Nanobody substitutions against the probable GTP-binding protein EngB

Target, EngB from unclassified Gammaproteobacteria: MTLSLDFRQAEFLTSAHTLAQLPVDKGREVAFAGRSNSGKSSVLNLITDHKGLARISRTPGRTRTMNSFALGEAVRLVDLPGYGYARVPKNLREYWDKTMNNYLSTRESLTGLVLITDIRRELCDSDRLLLEWCQAVDLPVHVLLNKADKMSRGASHGVLQKIKKGSKSREVSVQLFSVLKKTGIDELRNWITAHLLDRR

Starting nanobody, numbered sequentially along the chain: QVQLQESGGGLVQPGGSLRLSCAASGDVSTIKLMGWYRQSPGKQRELVATIFVTGSKFHVYSVKGRFTISRENAKNAWYLQMNSLKPEDTGVYYCHAVLAGRLQSWGQGTQVTVSS

The two are predicted to dock like this:
């Protein structure tokens, strides 16, 4: 019998500004990261079939929080704050850098990271840095080339192959994704399930 | 275990330069990344710069273009070259390493004071 997750049962667990405010560091979790406006909230809403998740992440005073969603007994999705927003004050940008470095370095229940990107844009410096951090701490990363519907099939495959070529020496996987066309959902859910339930 | 020892702090005038050094000893092969943090008076310790074993570098926005992290593999050491120093750079600077198993190691700190 293959273990599976029902993503529709995802529900809000807590918001944290600091690592100490996260759920107890037990069980397994997969985090979602990405540049602001990469479509991270839309991806989360789509794979959970839950319109309310995006509203929680956009609550005033919570745009710089880590939001945890329970997906089963001791199994979580974590929505990390977006990065790379051009008009963020420098002290808030430094807060994000510090918090993310500590999260990636110390969170034992963290078993995988989904990096949401906009396929129309090359990986930015913050995306590349996040990949370097994940490699340094041996954290599996799944790169979502979101908004693939905004690009021709040939162009989108070109971007996909470029990212795959650059990452073959790492534990990085890559897929095309579109919220609008609802493509790539099963591949993403399978990757998350494997990293939350499969100990191998 | 890894032990870290900083050196190179001191008193300097605005616009001046300092070079901080961090020497690592012990199980140095377990080091996965290296960095510098600082703690300004009345503030929490904050990241300044990171260098990865791949050679890639990261500098926080407030020091980009003025500070440069580097490493010397043969000496198990990394450095922070600090140029165009400002009074707001005053603080205690700590070298930092992340080790295999996501363990962290910290130096004891070295004082940097920038005053006219």
């Amino acid at each position: 019998m293959t273990l599976s997750l029902d993503f529709r049962q995802a529900e809000f667990l807590t918001s944290a500004h600091t690592l100490a405010q996260l759920p107890v560091d037990k069980g397994r979790e997969v985090a979602f990261a990405g540049r602001s406006n990469s479509g991270k909230s839309s991806v989360l809403n789509l794979i959970t079939d839950h319109k309310g998740l995006a509203r929680i992440s956009r609550t005033p005073g919570r745009t710089r929080t880590m939001n945890s969603f329970a997906l089963g007994e001791a199994v979580r999705l974590v929505d990390l704050p977006g990065y790379g927003y051009a008009r963020v004050p420098k002290n808030l940008r430094e807060y994000w850098d510090k918090t993310m470095n500590n999260y990636l370095s110390t969170r034992e229940s963290l078993t995988g990271l989904v990096l949401i990107t906009d396929i129309r844009r090359e990986l930015c410096d913050s995306d590349r840095l996040l990949l370097e951090w994940c490699q340094a701490v041996d954290l599996p990363v799944h790169v979502l080339l979101n908004k693939a519907d905004k690009m021709s099939r040939g162009a989108s495959h070109g971007v996909l192959q470029k990212i795959k070529k650059g990452s073959k020496s790492r534990e990085v996987s890559v897929q095309l994704f579109s919220v609008l066309k609802k493509t790539g959902i099963d591949e993403l859910r399978n990757w998350i399930t494997a990293h939350l339930l499969d100990r191998r | 275990q890894v032990q870290l020892q900083e050196s190179g702090g001191g008193l300097v005038q605005p616009g001046g330069s300092l070079r901080l050094s961090c020497a690592a000893s012990g199980d140095v092969s377990t080091i996965k990344l290296m960095g510098w943090y600082r703690q300004s008076p009345g503030k929490q310790r904050e990241l300044v710069a990171t260098i990865f074993v791949t050679g890639s570098k990261f500098h926080v926005y407030s020091v980009k273009g003025r500070f440069t992290i580097s490493r010397e593999n043969a000496k198990n050491a990394w450095y922070l070259q600090m140029n165009s120093l400002k009074p707001e750079d005053t603080g205690v600077y700590y070298c930092h390493a992340v080790l295999a198993g996501r363990l962290q190691s910290w130096g004891q700190g070295t004082q940097v004071t920038v005053s006219s």

All structures and effects described here came from computational prediction, and none was measured.

Round 1. The binder took two substitutions, F to A at position 52 and R to T at position 102. In CDR2, F52 had rested against target L129, E132, W133 and A136. In CDR3, R102 had hydrogen-bonded to the backbone of target R107 and touched V137. One would expect this variant to bind more weakly than the starting design. It could not be docked reliably, and the blame could not be divided between the substitutions.

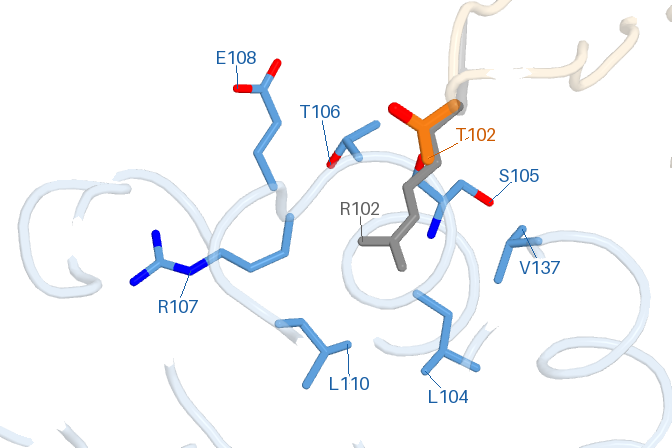
R to T at position 102, overlaid on the earlier pose near target R107 and V137, with the old side chain gray, the new one orange and target residues blue. The close-ups each come from a single predicted structure, whose polar contacts are dashed; only those that persist from model to model count as bonds in the text.

Round 2. F became W at CDR2 position 58, where the phenyl ring had contacted target D97 and L129. The variant was predicted to roughly preserve affinity and was not kept. W58 only grazed target D97, N101, L129 and W133, and binder S62 lost its hydrogen bond to target E94. The larger ring apparently found no snug fit.

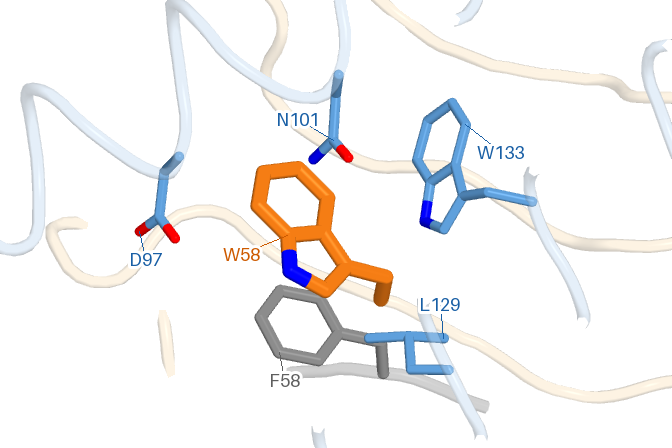
F to W at position 58, with target D97, N101, L129 and W133.

Round 3. V became A at CDR3 position 98, where valine had just brushed target V137. Under this substitution, predicted affinity hardly moved, so V98 stayed. A98 lightly touched target A136 and V137. Elsewhere, binder K32 gained a salt bridge to target D138, and binder R102 added contacts with V137 and L139, without a net benefit.

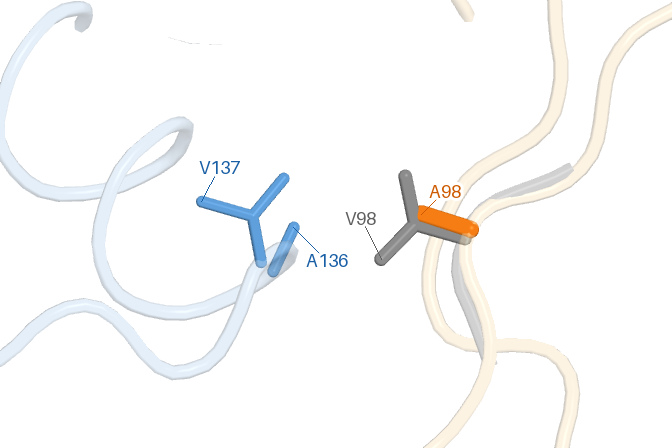
V to A at position 98 near target A136 and V137, with the old binder overlaid on the new pose.

Round 4. K became R at CDR1 position 32, and R became L at position 102. The lysine had leaned on target A136, while the arginine had contacted V137 and the R107 backbone. With this pair, modelled binding got much worse, and no trustworthy pose emerged. Leucine cannot donate a side-chain hydrogen bond, a plausible cause, though the change at 32 may have contributed.

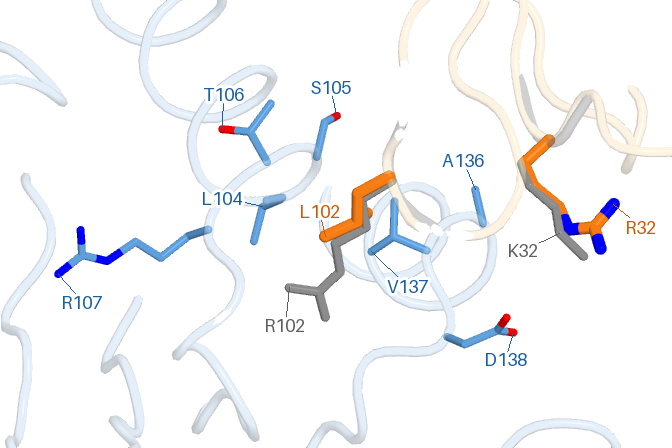
R to L at position 102 and K to R at position 32, overlaid on the earlier pose near target R107, A136, V137 and D138.

Round 5. F became V at position 58, removing the ring that lay against target D97 and L129. One would expect this variant to bind about as tightly as the best design so far, which remained the starting sequence. V58 kept the L129 contact, and binder Q104 picked up target T106. Since larger and smaller side chains both passed, this position seemed tolerant of size.

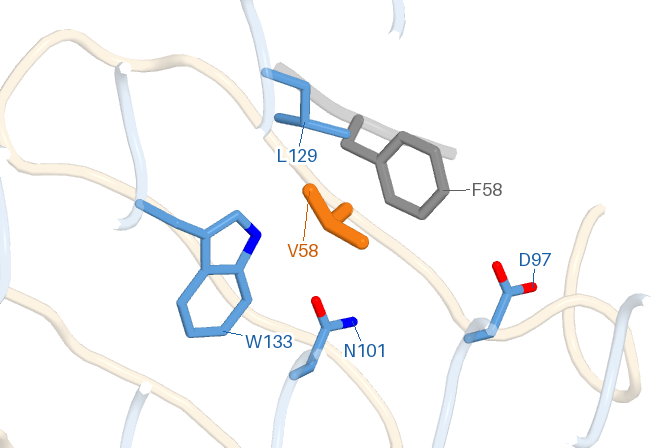
F to V at position 58, with target D97, N101, L129 and W133.

Round 6. L became Y at CDR1 position 33, which had sat against target W133 and A136. The variant was predicted to be affinity-neutral and was set aside. Y33 kept both contacts and hydrogen-bonded to target N101, as did binder Y37, while binder T50 lost touch with W133. The polar gains may have been offset by lost packing or the cost of stripping away water.

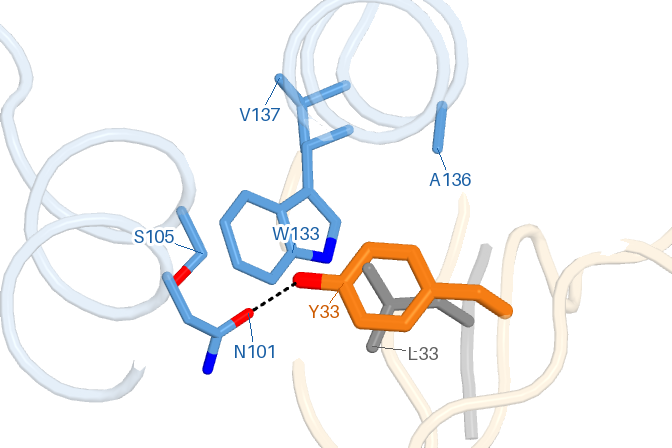
L to Y at position 33, with target N101, W133 and A136.

Round 7. S became R at CDR2 position 56, where serine had hydrogen-bonded to E132 on a target helix. Under this substitution, predicted affinity rose, and the variant became the best design so far. R56 lay along E132 and formed a salt bridge with it, so a long, positive side chain probably suited this acidic spot. Binder K32 also paired with target D138, F58 reached target W133 and V60 reached target K98, while F52 let go of L129.

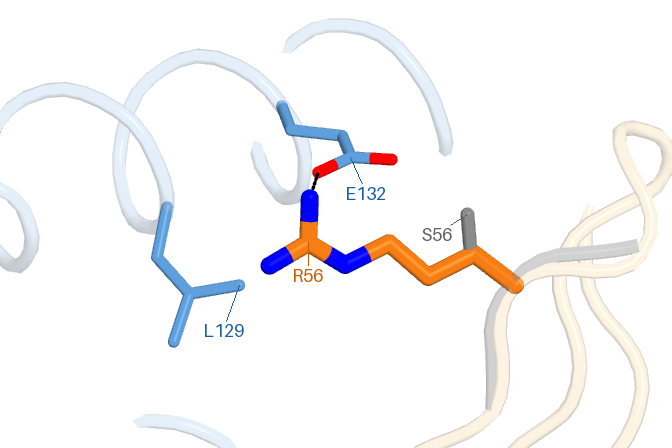
S to R at position 56 near target L129 and E132, with the old binder overlaid on the new pose.

Round 8. R became H at position 56, and R became F at position 102. R56 had paired with target E132. R102 had by now been hydrogen-bonding to the backbones of target R107, L110 and V137 and resting on D138 and L139. For this pair, computed binding got far worse than in the round 7 design, with no dependable pose. Histidine is mostly neutral and phenylalanine has no side-chain donors, so either loss could have mattered.

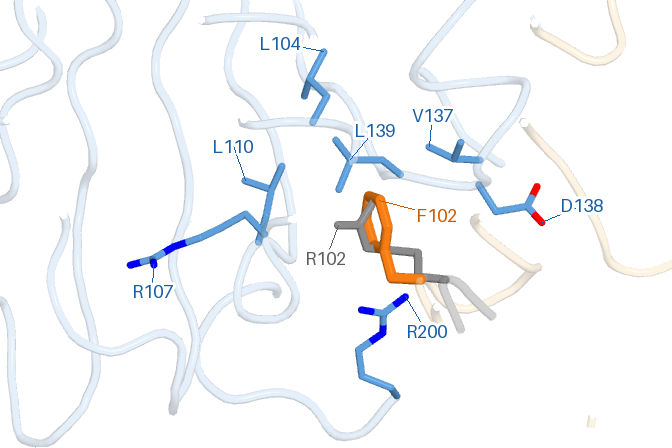
R to F at position 102, with target R107, L110, V137, D138 and L139.

Round 9. R became G at position 56, and L became N at CDR3 position 99. The arginine had bridged to target E132, and the leucine had only skimmed D138. One would expect much weaker binding than from the best design so far. G56 scarcely reached E132, and N99 had no lasting contact. Binder V98, R102 and Q104 each lost an interaction, although Y37 gained a hydrogen bond to target N102. The missing salt bridge and a disturbed CDR3 were both plausible causes.

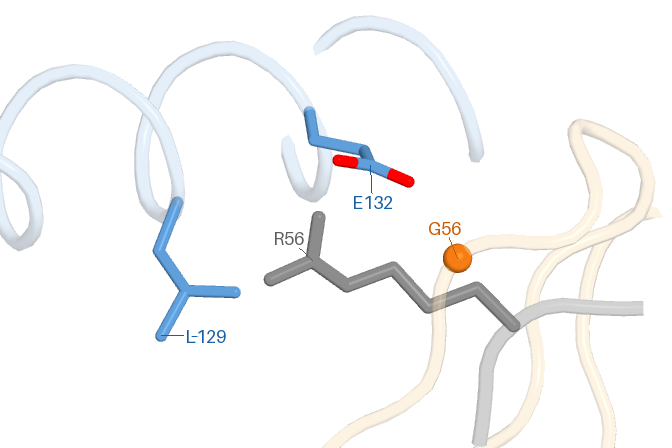
R to G at position 56, with target L129 and E132.

Round 10. K became T at position 32, where lysine had formed the salt bridge with target D138. The variant was predicted to lower affinity, so K32 stayed. T32 hydrogen-bonded to the backbone of target A136 instead. A short, neutral side chain was probably a poor exchange for a charge beside this acidic loop residue.

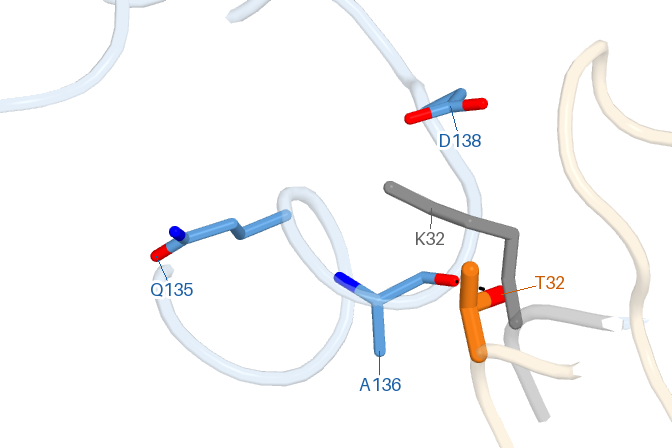
K to T at position 32, with target Q135, A136 and D138.

Round 11. F became T at position 52, where the ring had pressed against target E132, W133 and A136. Under this substitution, predicted affinity climbed sharply, and T52 was carried forward with R56. The threonine made only glancing contact with A136. Binder R102 gained a hydrogen bond to the backbone of target L104, and binder Y61 lost contact with target K90. Perhaps the bulky ring had kept the nanobody from settling. That cast suspicion on position 102 in round 1, although alanine at 52 was never tested alone.

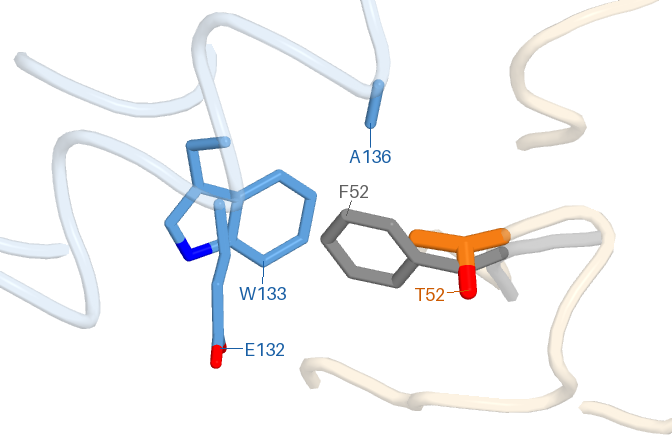
F to T at position 52, with target E132, W133 and A136.

Round 12. R became K at position 102. The arginine had hydrogen-bonded to the backbones of target L104, R107, L110 and V137 and lain against D138 and L139. Here, modelled binding got far worse than in the round 11 design, and the binder had no credible placement. This substitution stood alone and kept the charge, so the site probably needed arginine's flat guanidinium group, which can donate to several backbone carbonyls at once.

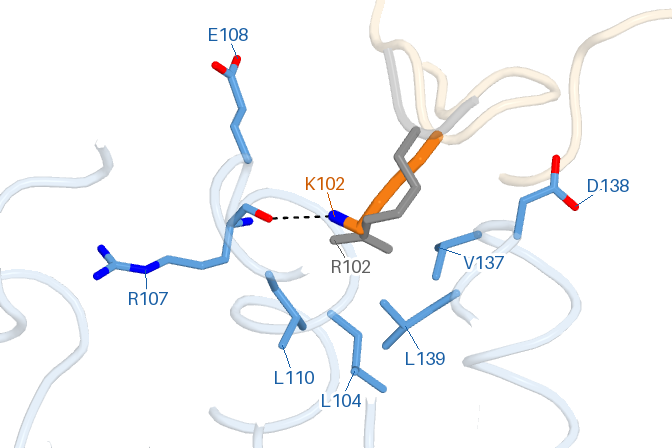
R to K at position 102, with target L104, R107, L110, V137, D138 and L139.

Round 13. L became R at CDR3 position 103, which had made no consistent contact with the target. One would expect binding about as tight as for the best design so far, and L103 was retained. R103 did not engage the target either, so the added charge presumably had no partner.

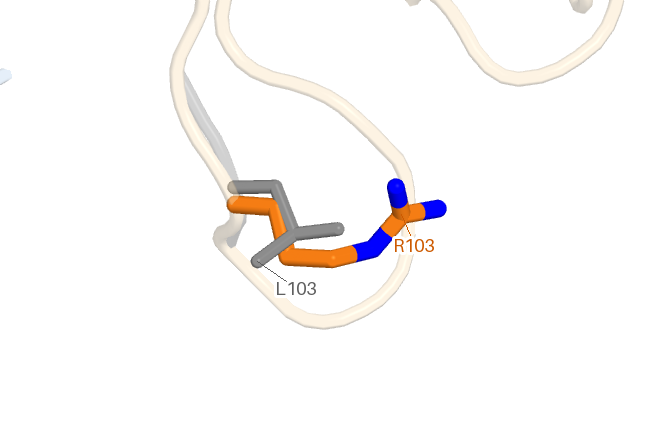
L to R at position 103, with no target residue close enough to draw.

Round 14. M became V at CDR1 position 34, and Q became F at CDR3 position 104. The methionine had no stable target contact, while the glutamine had touched target T106 and hydrogen-bonded to its backbone. The variant was predicted to enhance affinity, and both substitutions were kept. F104 lay against target E108, binder H96 gained contact with T106, and V34 stayed off the interface. The ring may have covered the nonpolar stem of E108, or valine may have adjusted the fold, but neither was tested separately.

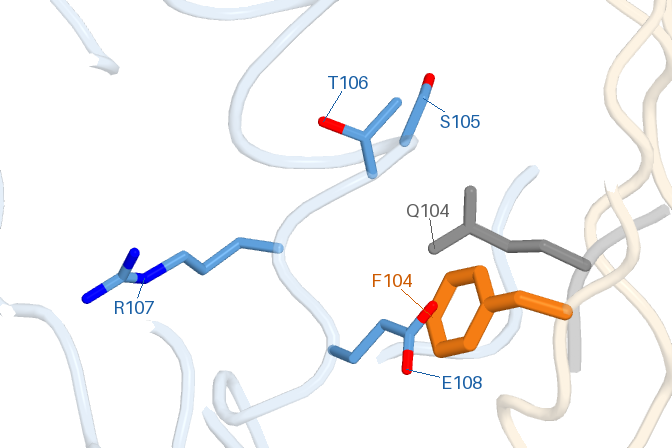
Q to F at position 104, with target S105, T106, R107 and E108.

Round 15. F became W at position 104, where the ring had rested on target E108. Under this substitution, predicted affinity fell steeply, so F104 stayed. W104 still lay against E108, and the contacts did not explain the drop. The larger indole may have fitted awkwardly.

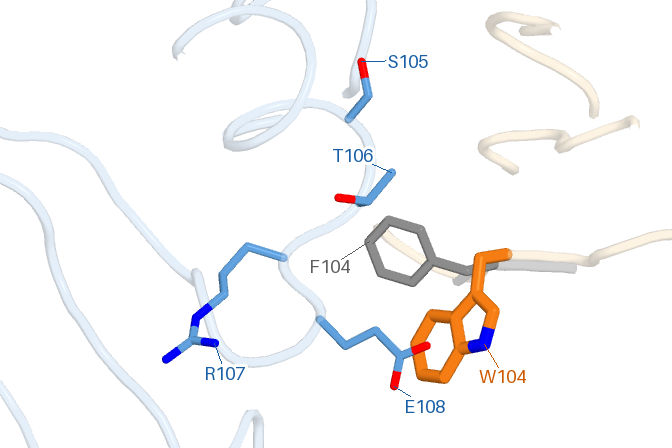
F to W at position 104, with target S105, T106, R107 and E108.

The best design overall came from round 14, carrying V34, T52, R56 and F104. It had a confidently modelled interface and was predicted to bind far better than the start.

Final sequence: QVQLQESGGGLVQPGGSLRLSCAASGDVSTIKLVGWYRQSPGKQRELVATITVTGRKFHVYSVKGRFTISRENAKNAWYLQMNSLKPEDTGVYYCHAVLAGRLFSWGQGTQVTVSS

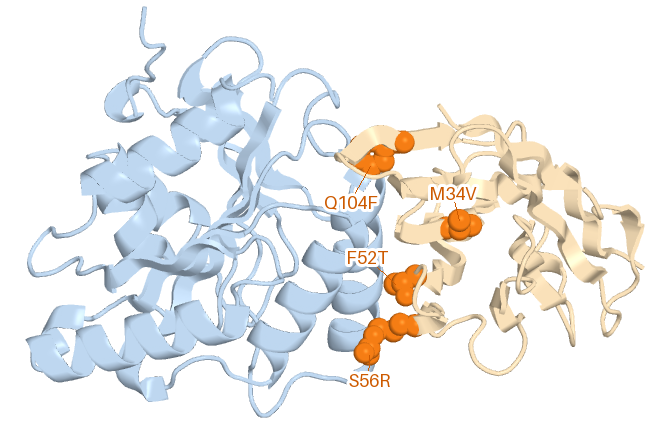
The final complex, with the target pale blue, the binder pale orange and side chains that differ from the start as orange spheres.

For this target, the predictions favored above all an arginine at binder position 102, bonding to the backbones of target L104, R107, L110 and V137. Every variant lacking it lost a reliable pose, even with lysine. They also favored positive side chains facing acidic ones, with binder R56 at target E132 and binder K32 at target D138. Position 52 did much better with small threonine than with phenylalanine, and phenylalanine at 104 beside target E108 was favored together with V34.

The framework supplied further modelled contacts that were never varied. Binder E46 paired with target K98, binder L47 lay on target N101 and N102, and binder Y37 and W106 met target T106. Positions 33, 58, 98 and 103 tolerated the substitutions tried but offered no gain. The predictions argued against replacing R102, giving up either CDR salt bridge, keeping a bulky ring at 52, or enlarging position 104 to tryptophan.